# A nanobody against the Achromobacter CdiI immunity protein

The target is a CdiI immunity protein domain-containing protein from an unclassified Achromobacter.

Target sequence, possibly a single domain: MDIDPDSELEQFLGAYFHEDYDLFGDTIEEIALCYKRVTSPDRIKQVCVEMDAFVAKYGAEAEVVFARHWGSFDPKLWGHSVASFFDELKRVLNR

Starting nanobody, numbered sequentially along the chain: EVQLVESGGGVVQPGGSLRLSCVASRISISLLIIAWYRQTPGNQRDWLATIGVNGRQKYADSVKGRFTVSRDNAKNTVYLQMNSLRPEDTALYYCRDYLFRYWGQGTLVTVSS

Co-folded model of the target and the binder:
């Protein structure tokens, strides 16, 4: 398994960005704020570090790896690459 | 830790109505996705209805049109309004937060003539 199932990134994306994301909100910002409201600052820092590490590790393969692990949510349908999706998440989480 | 407590069960005649309550403590119910389940002896728990953080509602086909989930943030409570009750609705009813693995004692609903 390329992604640690106990990582903060797996916990965040697996729980909030799946086929039932619309129970949290209708925009990436609304969904991410639901996570932020119940998540400690240390875990938020960790998930942001893990997003950066993901993009750095996988580079051009980030889209394929993301789809393999979290394929029930497709950032392209929202106008994002994986990198730009993670940038938007980090922007919201760090307000 | 978050606690969810079910109440409002009882005995009703077929065709009757009941409103179940799911009261949260130590967290605002407005931050939670709450789902209702029911269970009869010897069977798995069946999902019935869910209310999202944004108020969006989803229902199992078996209860659509008869059951309504709602939230009252001032009372820190999610409700399950059950109308047109049938004997097959007799069960132990549970509420559960989407992210937690808590199963309480539930609240018993009995529908009998």
């Amino acid at each position: 398994m390329d992604i640690d199932p106990d990582s903060e990134l797996e916990q965040f994306l697996g729980a909030y960005f799946h086929e039932d994301y619309d129970l949290f909100g209708d925009t990436i910002e609304e969904i991410a704020l639901c996570y932020k409201r119940v998540t400690s600052p240390d875990r938020i820092k960790q998930v942001c570090v893990e997003m950066d590490a993901f993009v750095a590790k996988y580079g051009a393969e980030a889209e394929v790896v993301f789809a393999r692990h979290w394929g029930s949510f497709d950032p392209k349908l929202w106008g994002h690459s994986v990198a730009s999706f993670f940038d938007e998440l980090k922007r919201v989480l760090n307000r | 830790e978050v606690q969810l407590v079910e109440s409002g069960g009882g005995v009703v005649q077929p065709g009757g109505s009941l409103r179940l309550s799911c009261v949260a403590s130590r967290i605002s119910i407005s931050l939670l996705i709450i789902a209702w389940y029911r269970q009869t002896p010897g069977n798995q728990r069946d999902w019935l209805a869910t209310i999202g953080v944004n108020g969006r509602q989803k229902y199992a086909d078996s209860v659509k049109g008869r059951f309504t989930v709602s939230r009252d943030n001032a009372k820190n409570t999610v409700y399950l309004q059950m109308n047109s009750l049938r004997p097959e609705d007799t069960a132990l009813y549970y509420c559960r937060d989407y992210l937690f693995r808590y199963w309480g004692q539930g609240t018993l609903v009995t529908v009998s003539s």

All structures and binding outcomes here are computational predictions, and none has been measured.

## CDR2 and the target's Asp22–Phe24 stretch

The first variant carries I27F, V53A and N54S, and it is predicted to bind worse than the starting nanobody, which remains the parent sequence. In the parent, Val53 rests against target Phe24 and Cys34, Asn54 hydrogen-bonds to the backbone of target Asp22, and Ile27 only grazes target Val38. The variant has no reliable bound model, so lost packing from the smaller alanine is only a possible cause.

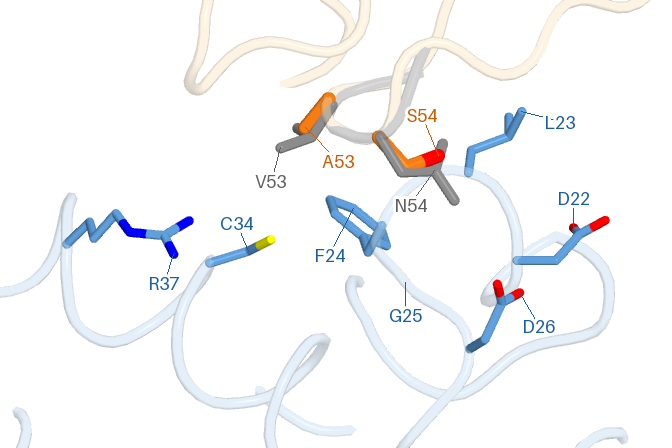
N54S and V53A laid onto the parent's pose near target Asp22, Phe24 and Cys34, with old side chains gray, new ones orange and target residues blue. The close-ups each come from a single predicted structure, whose polar contacts are dashed; the text follows the consensus of the predictions, so the two can differ.

With N54T, F100Y and R101K, predicted binding is reduced. Of the binder residues replaced, only Asn54 steadily touches the target, at Asp22 and Leu23. The variant cannot be placed with confidence, and the contacts do not explain why such mild swaps cost anything.

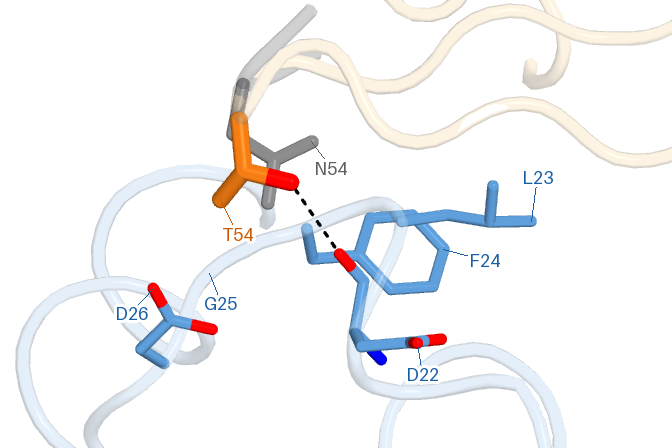
N54T beside target Asp22, Leu23 and Phe24.

Combining V53P, K58Y and Y98R gives a poorer predicted binder, with no dependable pose. The parent's Val53 makes a backbone hydrogen bond with target Leu23, its Lys58 forms salt bridges with target Asp20 and Asp22, and its Tyr98 hydrogen-bonds to target His18. Proline may distort the loop, and tyrosine cannot replace the lysine's charge.

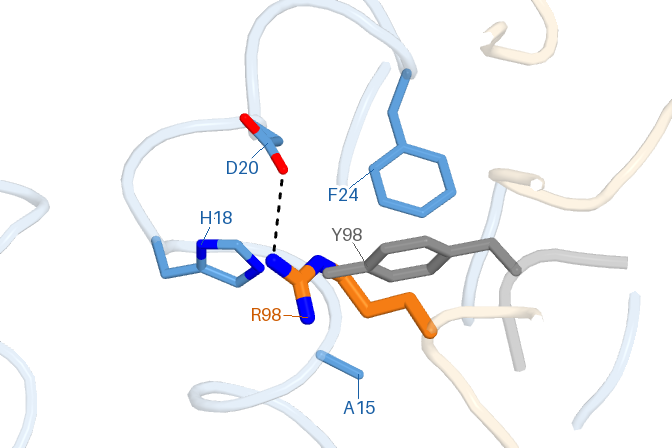
Y98R near target Ala15, His18, Asp20 and Phe24.

## The nonpolar patch and its acidic edge

The variant with L31Q, I33T and Y98L is predicted to bind worse. In the parent, Leu31 lies against target Arg37 and Val38, and Ile33 against target Leu23 and Phe24. The new pose is uncertain, but polar replacements plausibly suit this largely greasy surface less well, and leucine cannot keep the hydrogen bond from binder Tyr98 to target His18.

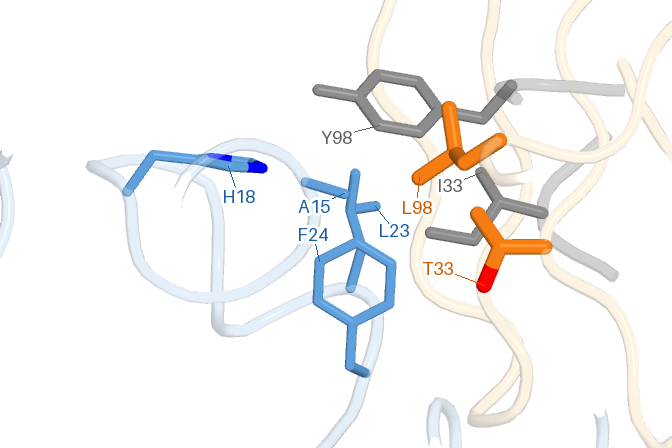
Y98L and I33T with target His18, Leu23 and Phe24.

T50P, G52R and R56K together reduce predicted binding and leave the complex unresolved. Binder Thr50 and Gly52 merely brush target Leu23 in the parent, while Arg56 pairs with target Asp22 and Asp26. Lysine preserves that charge, but proline could disturb the strand leading into CDR2, and arginine may not fit where glycine sat.

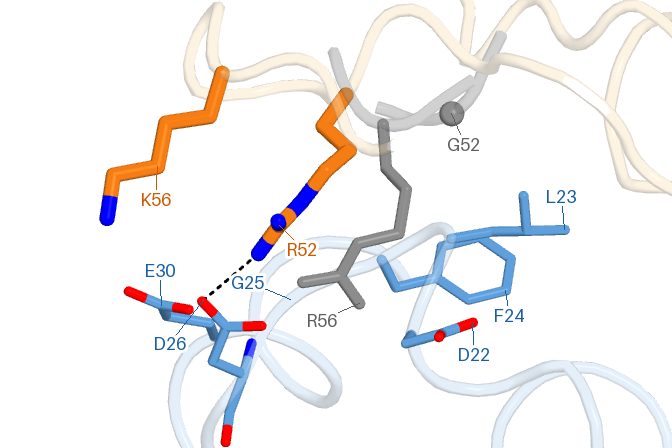
G52R and R56K near target Asp22, Leu23 and Asp26.

Swapping in N54W, R56L and Y98S yields a poorer predicted binder. The parent's Asn54 and Arg56 both hydrogen-bond to the backbone of target Asp22, and its Tyr98 leans on target His18. No trustworthy pose emerges, though hydrophobic side chains seem a poor match for the acidic edge, and serine lacks tyrosine's reach.

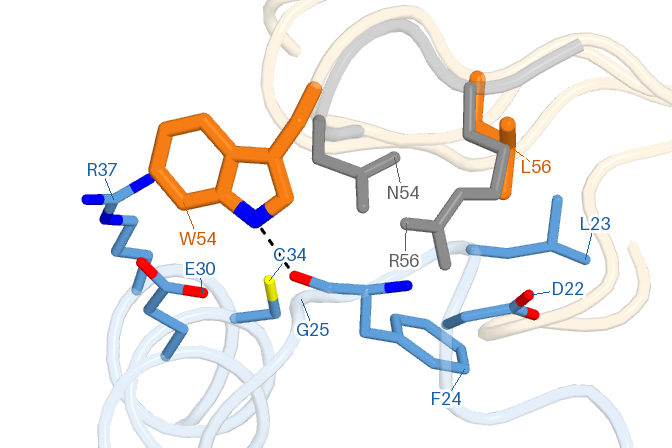
N54W and R56L with target Asp22, Leu23 and Phe24.

With L31I, I33V and V53I, predicted binding is improved, and this variant becomes the parent sequence. Binder Val33 still meets target Leu23 and Phe24, while Ile31 keeps target Arg37 but loses Val38. Binder Ile53 retains the backbone bond to target Leu23 and the contact with Cys34, but leaves Phe24. Elsewhere, binder Tyr98 gains packing against target Leu23 and Phe24, as does Lys58 against target Asp20. The swapped residues gain no partners, so the benefit may lie in how their neighbors settle.

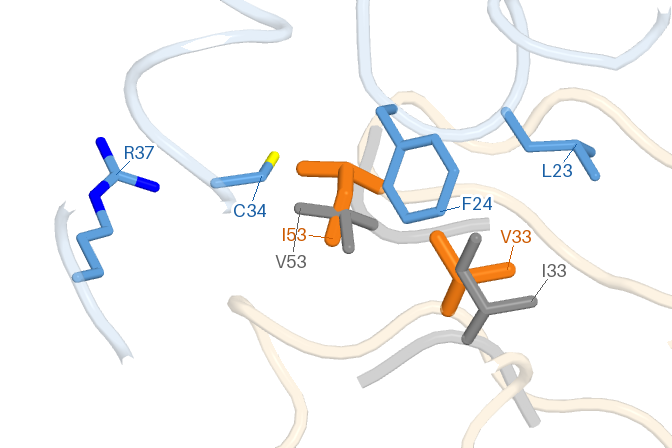
V53I and I33V with target Leu23, Phe24 and Cys34.

## CDR3, the target helices and the neighboring loop

V33A, I53V and L99N produce a better predicted binder, and all are carried forward. Binder Leu99 had rested on target Ala15 and Tyr16. Asn99 instead touches target Tyr16 and Val38 and hydrogen-bonds to Thr39 and Arg43. Binder Ala33 keeps only target Phe24, Val53 holds the contacts of Ile53, and Ile31 gains target Val38, while Tyr98 loses its packing on target His18 and Leu23. An amide that satisfies polar groups is an attractive explanation, although no variant isolates it.

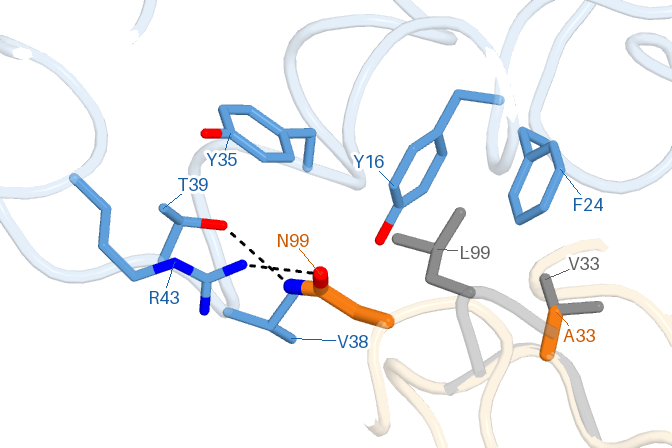
L99N and V33A, with the old binder laid onto the new pose, near target Tyr16, Phe24, Thr39 and Arg43.

A variant bearing G52V, R56K and Y98V is predicted to bind far worse than this new parent. There, Gly52 skims target Leu23, Arg56 pairs with target Asp26, and Tyr98 covers target Ala15 and Phe24. Valine might crowd the glycine site, but without a credible pose the swaps cannot be told apart.

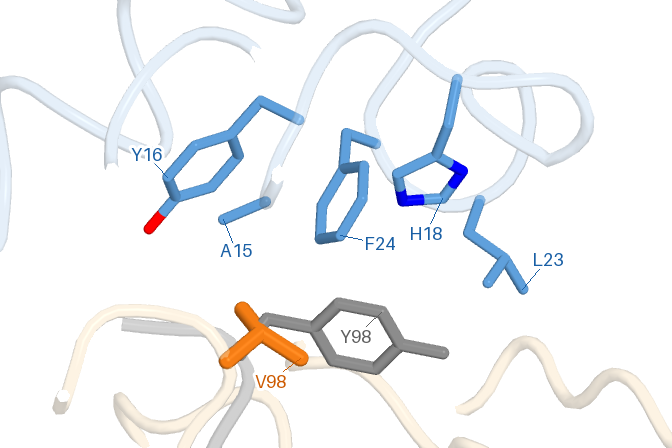
Y98V among target Ala15, Tyr16, His18 and Phe24.

R56Y, K58N and N99S greatly reduce predicted binding, and the model finds no settled arrangement. The CDR2 swaps remove the positive charges that paired with target Asp20, Asp22 and Asp26. Serine may also be too short to reach target Thr39 and Arg43 as binder Asn99 does.

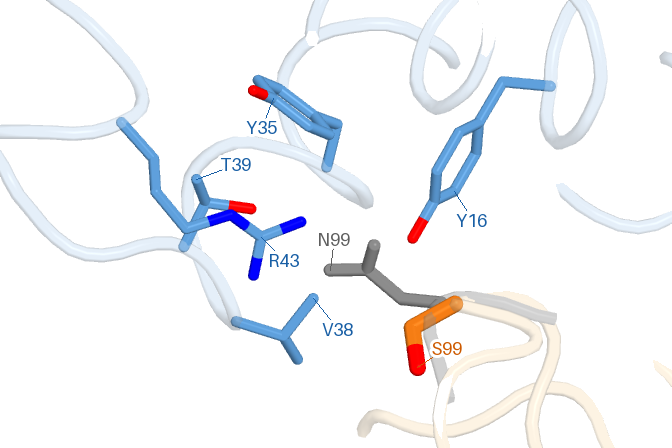
N99S laid onto the parent's pose near target Tyr16, Thr39 and Arg43.

The combination A33L, G52A and R56K is a much poorer predicted binder, again without a reliable pose. The parent's Ala33 and Gly52 sit by target Phe24 and Leu23 respectively, and its Arg56 bonds to the backbone of target Asp22. Added bulk could hold the surfaces apart, although earlier parents accommodate isoleucine and valine at position 33.

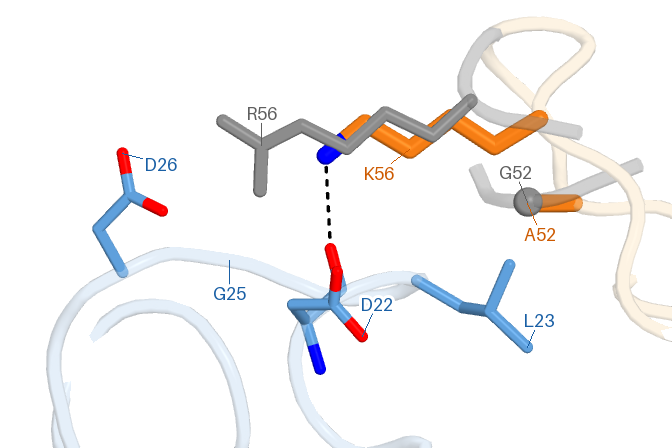
R56K and G52A beside target Asp22, Leu23 and Asp26.

## The CDR2 and CDR3 flanks

N54T, R56K and Y98D improve predicted binding, giving the next parent sequence. Where Asn54 bonded only to the backbone of target Asp22, Thr54 also bonds to that of Leu23 and nestles against target Leu23 and Phe24. Threonine's hydroxyl and methyl groups plausibly suit exposed backbone beside nonpolar side chains. Binder Lys56 forms a salt bridge with target Asp22, replacing arginine's bridge to Asp26.

In CDR3, Asp98 gives up tyrosine's packing and hardly reaches target Ala15. Binder Asn99 loses target Val38 but adds a backbone hydrogen bond with Arg43, and binder Arg101 now bonds to target Gln11 and the backbone of Asp6. N54T and R56K both appear in poorer variants above, so their value may depend on the surrounding sequence or be masked by other swaps.

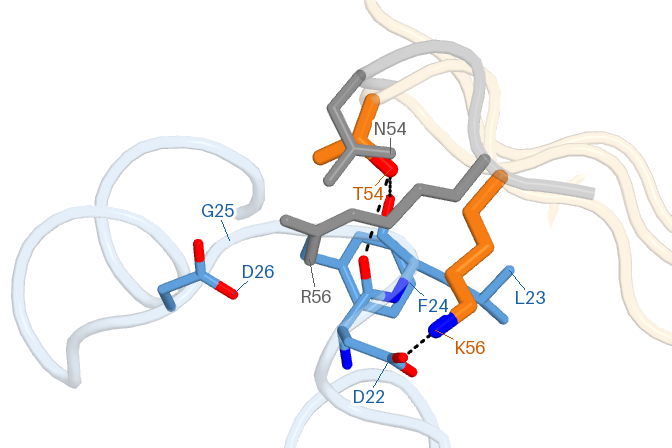
N54T and R56K with target Asp22, Leu23, Phe24 and Asp26.

With V53I, K56E and R101L, the nanobody is predicted to bind far worse and cannot be positioned reliably. Glutamate puts a negative charge where binder Lys56 paired with target Asp22, and leucine cannot reproduce arginine's hydrogen bonds to target Asp6 and Gln11. These seem likelier causes than binder Ile53, which an earlier parent contains.

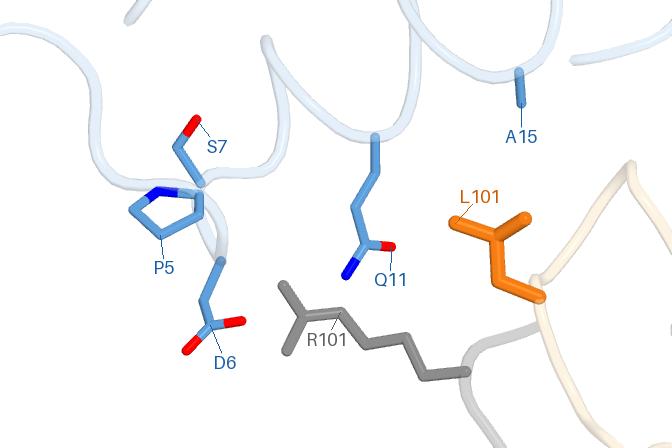
R101L laid onto the parent's pose near target Asp6, Ser7 and Gln11.

T54Y, N99Q and R101S make a much poorer predicted binder. Binder Tyr54 lies against target Phe24 and Gly25 but lacks threonine's hydrogen bonds. Binder Gln99 touches target Tyr16 and Phe24 without bonding to Thr39 or Arg43, suggesting that the amide's reach matters. Binder Ser101 makes no lasting contact, and new packing of Phe100 on target Val38 does not appear to compensate.

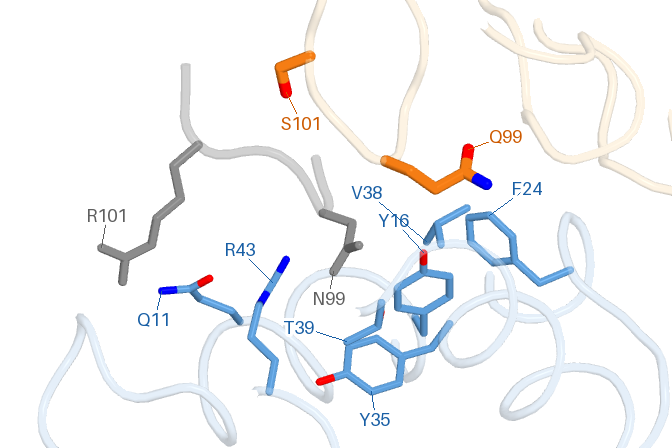
N99Q and R101S with target Gln11, Tyr16, Thr39 and Arg43.

After I31L, G52V and T54I, predicted binding is sharply reduced, with no convincing pose. Isoleucine lacks the hydroxyl that binder Thr54 offers the target backbone, and valine may again crowd target Leu23. The swap at binder Ile31, which touches target Val38, simply restores the starting residue.

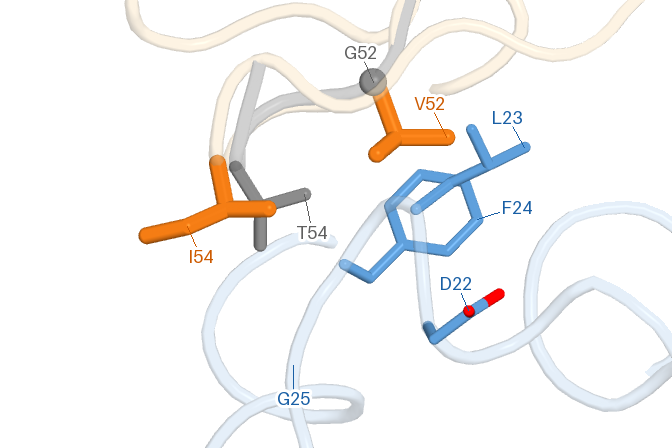
T54I and G52V laid onto the parent's pose beside target Asp22, Leu23 and Phe24.

The variant with I31N, T54G and N99G is predicted to bind far worse. Binder Asn31 meets target Arg37 instead of Val38, Gly54 scarcely reaches target Leu23, and Gly99 only grazes target Tyr16 and Arg43. Binder Phe100 gains target Val38, but Arg101 loses its bond to target Gln11. The missing hydrogen bonds probably loosen both flanks.

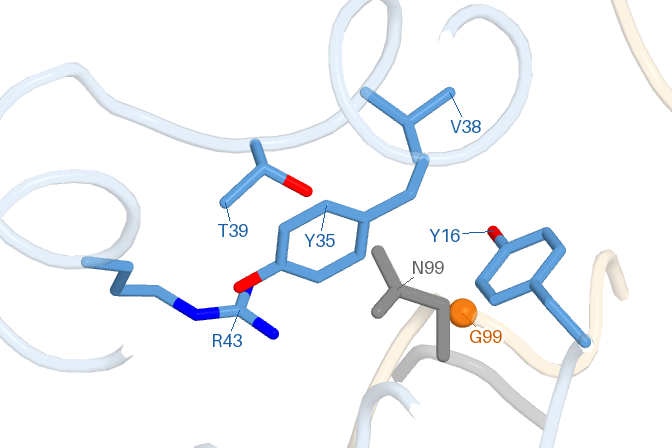
N99G near target Tyr16, Tyr35, Thr39 and Arg43.

## The whole interface

The best design is the parent formed by N54T, R56K and Y98D, which also inherits L31I, I33A and L99N relative to the start. It has a confidently modelled interface and is predicted to bind far better than the starting nanobody.

Its sequence: EVQLVESGGGVVQPGGSLRLSCVASRISISILAIAWYRQTPGNQRDWLATIGVTGKQKYADSVKGRFTVSRDNAKNTVYLQMNSLRPEDTALYYCRDDNFRYWGQGTLVTVSS

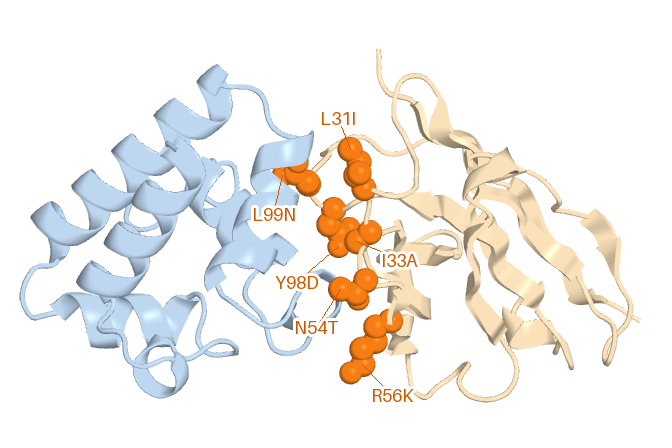
The final complex, with the target pale blue, the binder pale orange and side chains that differ from the start as orange spheres.

The predictions favor compact side chains around target Leu23, Phe24, Cys34 and Val38, supplied by binder Ile31, Ala33, Thr50 and Val53. They favor a small hydroxyl-bearing residue, Thr54, against the target backbone, and positive charges at binder positions 56 and 58 facing target Asp22 and Asp20. In CDR3, they favor the short amide of Asn99 for target Thr39 and Arg43, and the long hydrogen-bond donor Arg101 for target Asp6 and Gln11. An aromatic ring at binder position 98 appears dispensable.

Because the swaps come in groups, the cautions are inferences. The predictions weigh against enlarging binder Gly52, placing proline in CDR2, removing or reversing that loop's positive charges, and giving up the hydrogen bonds at positions 54, 99 and 101.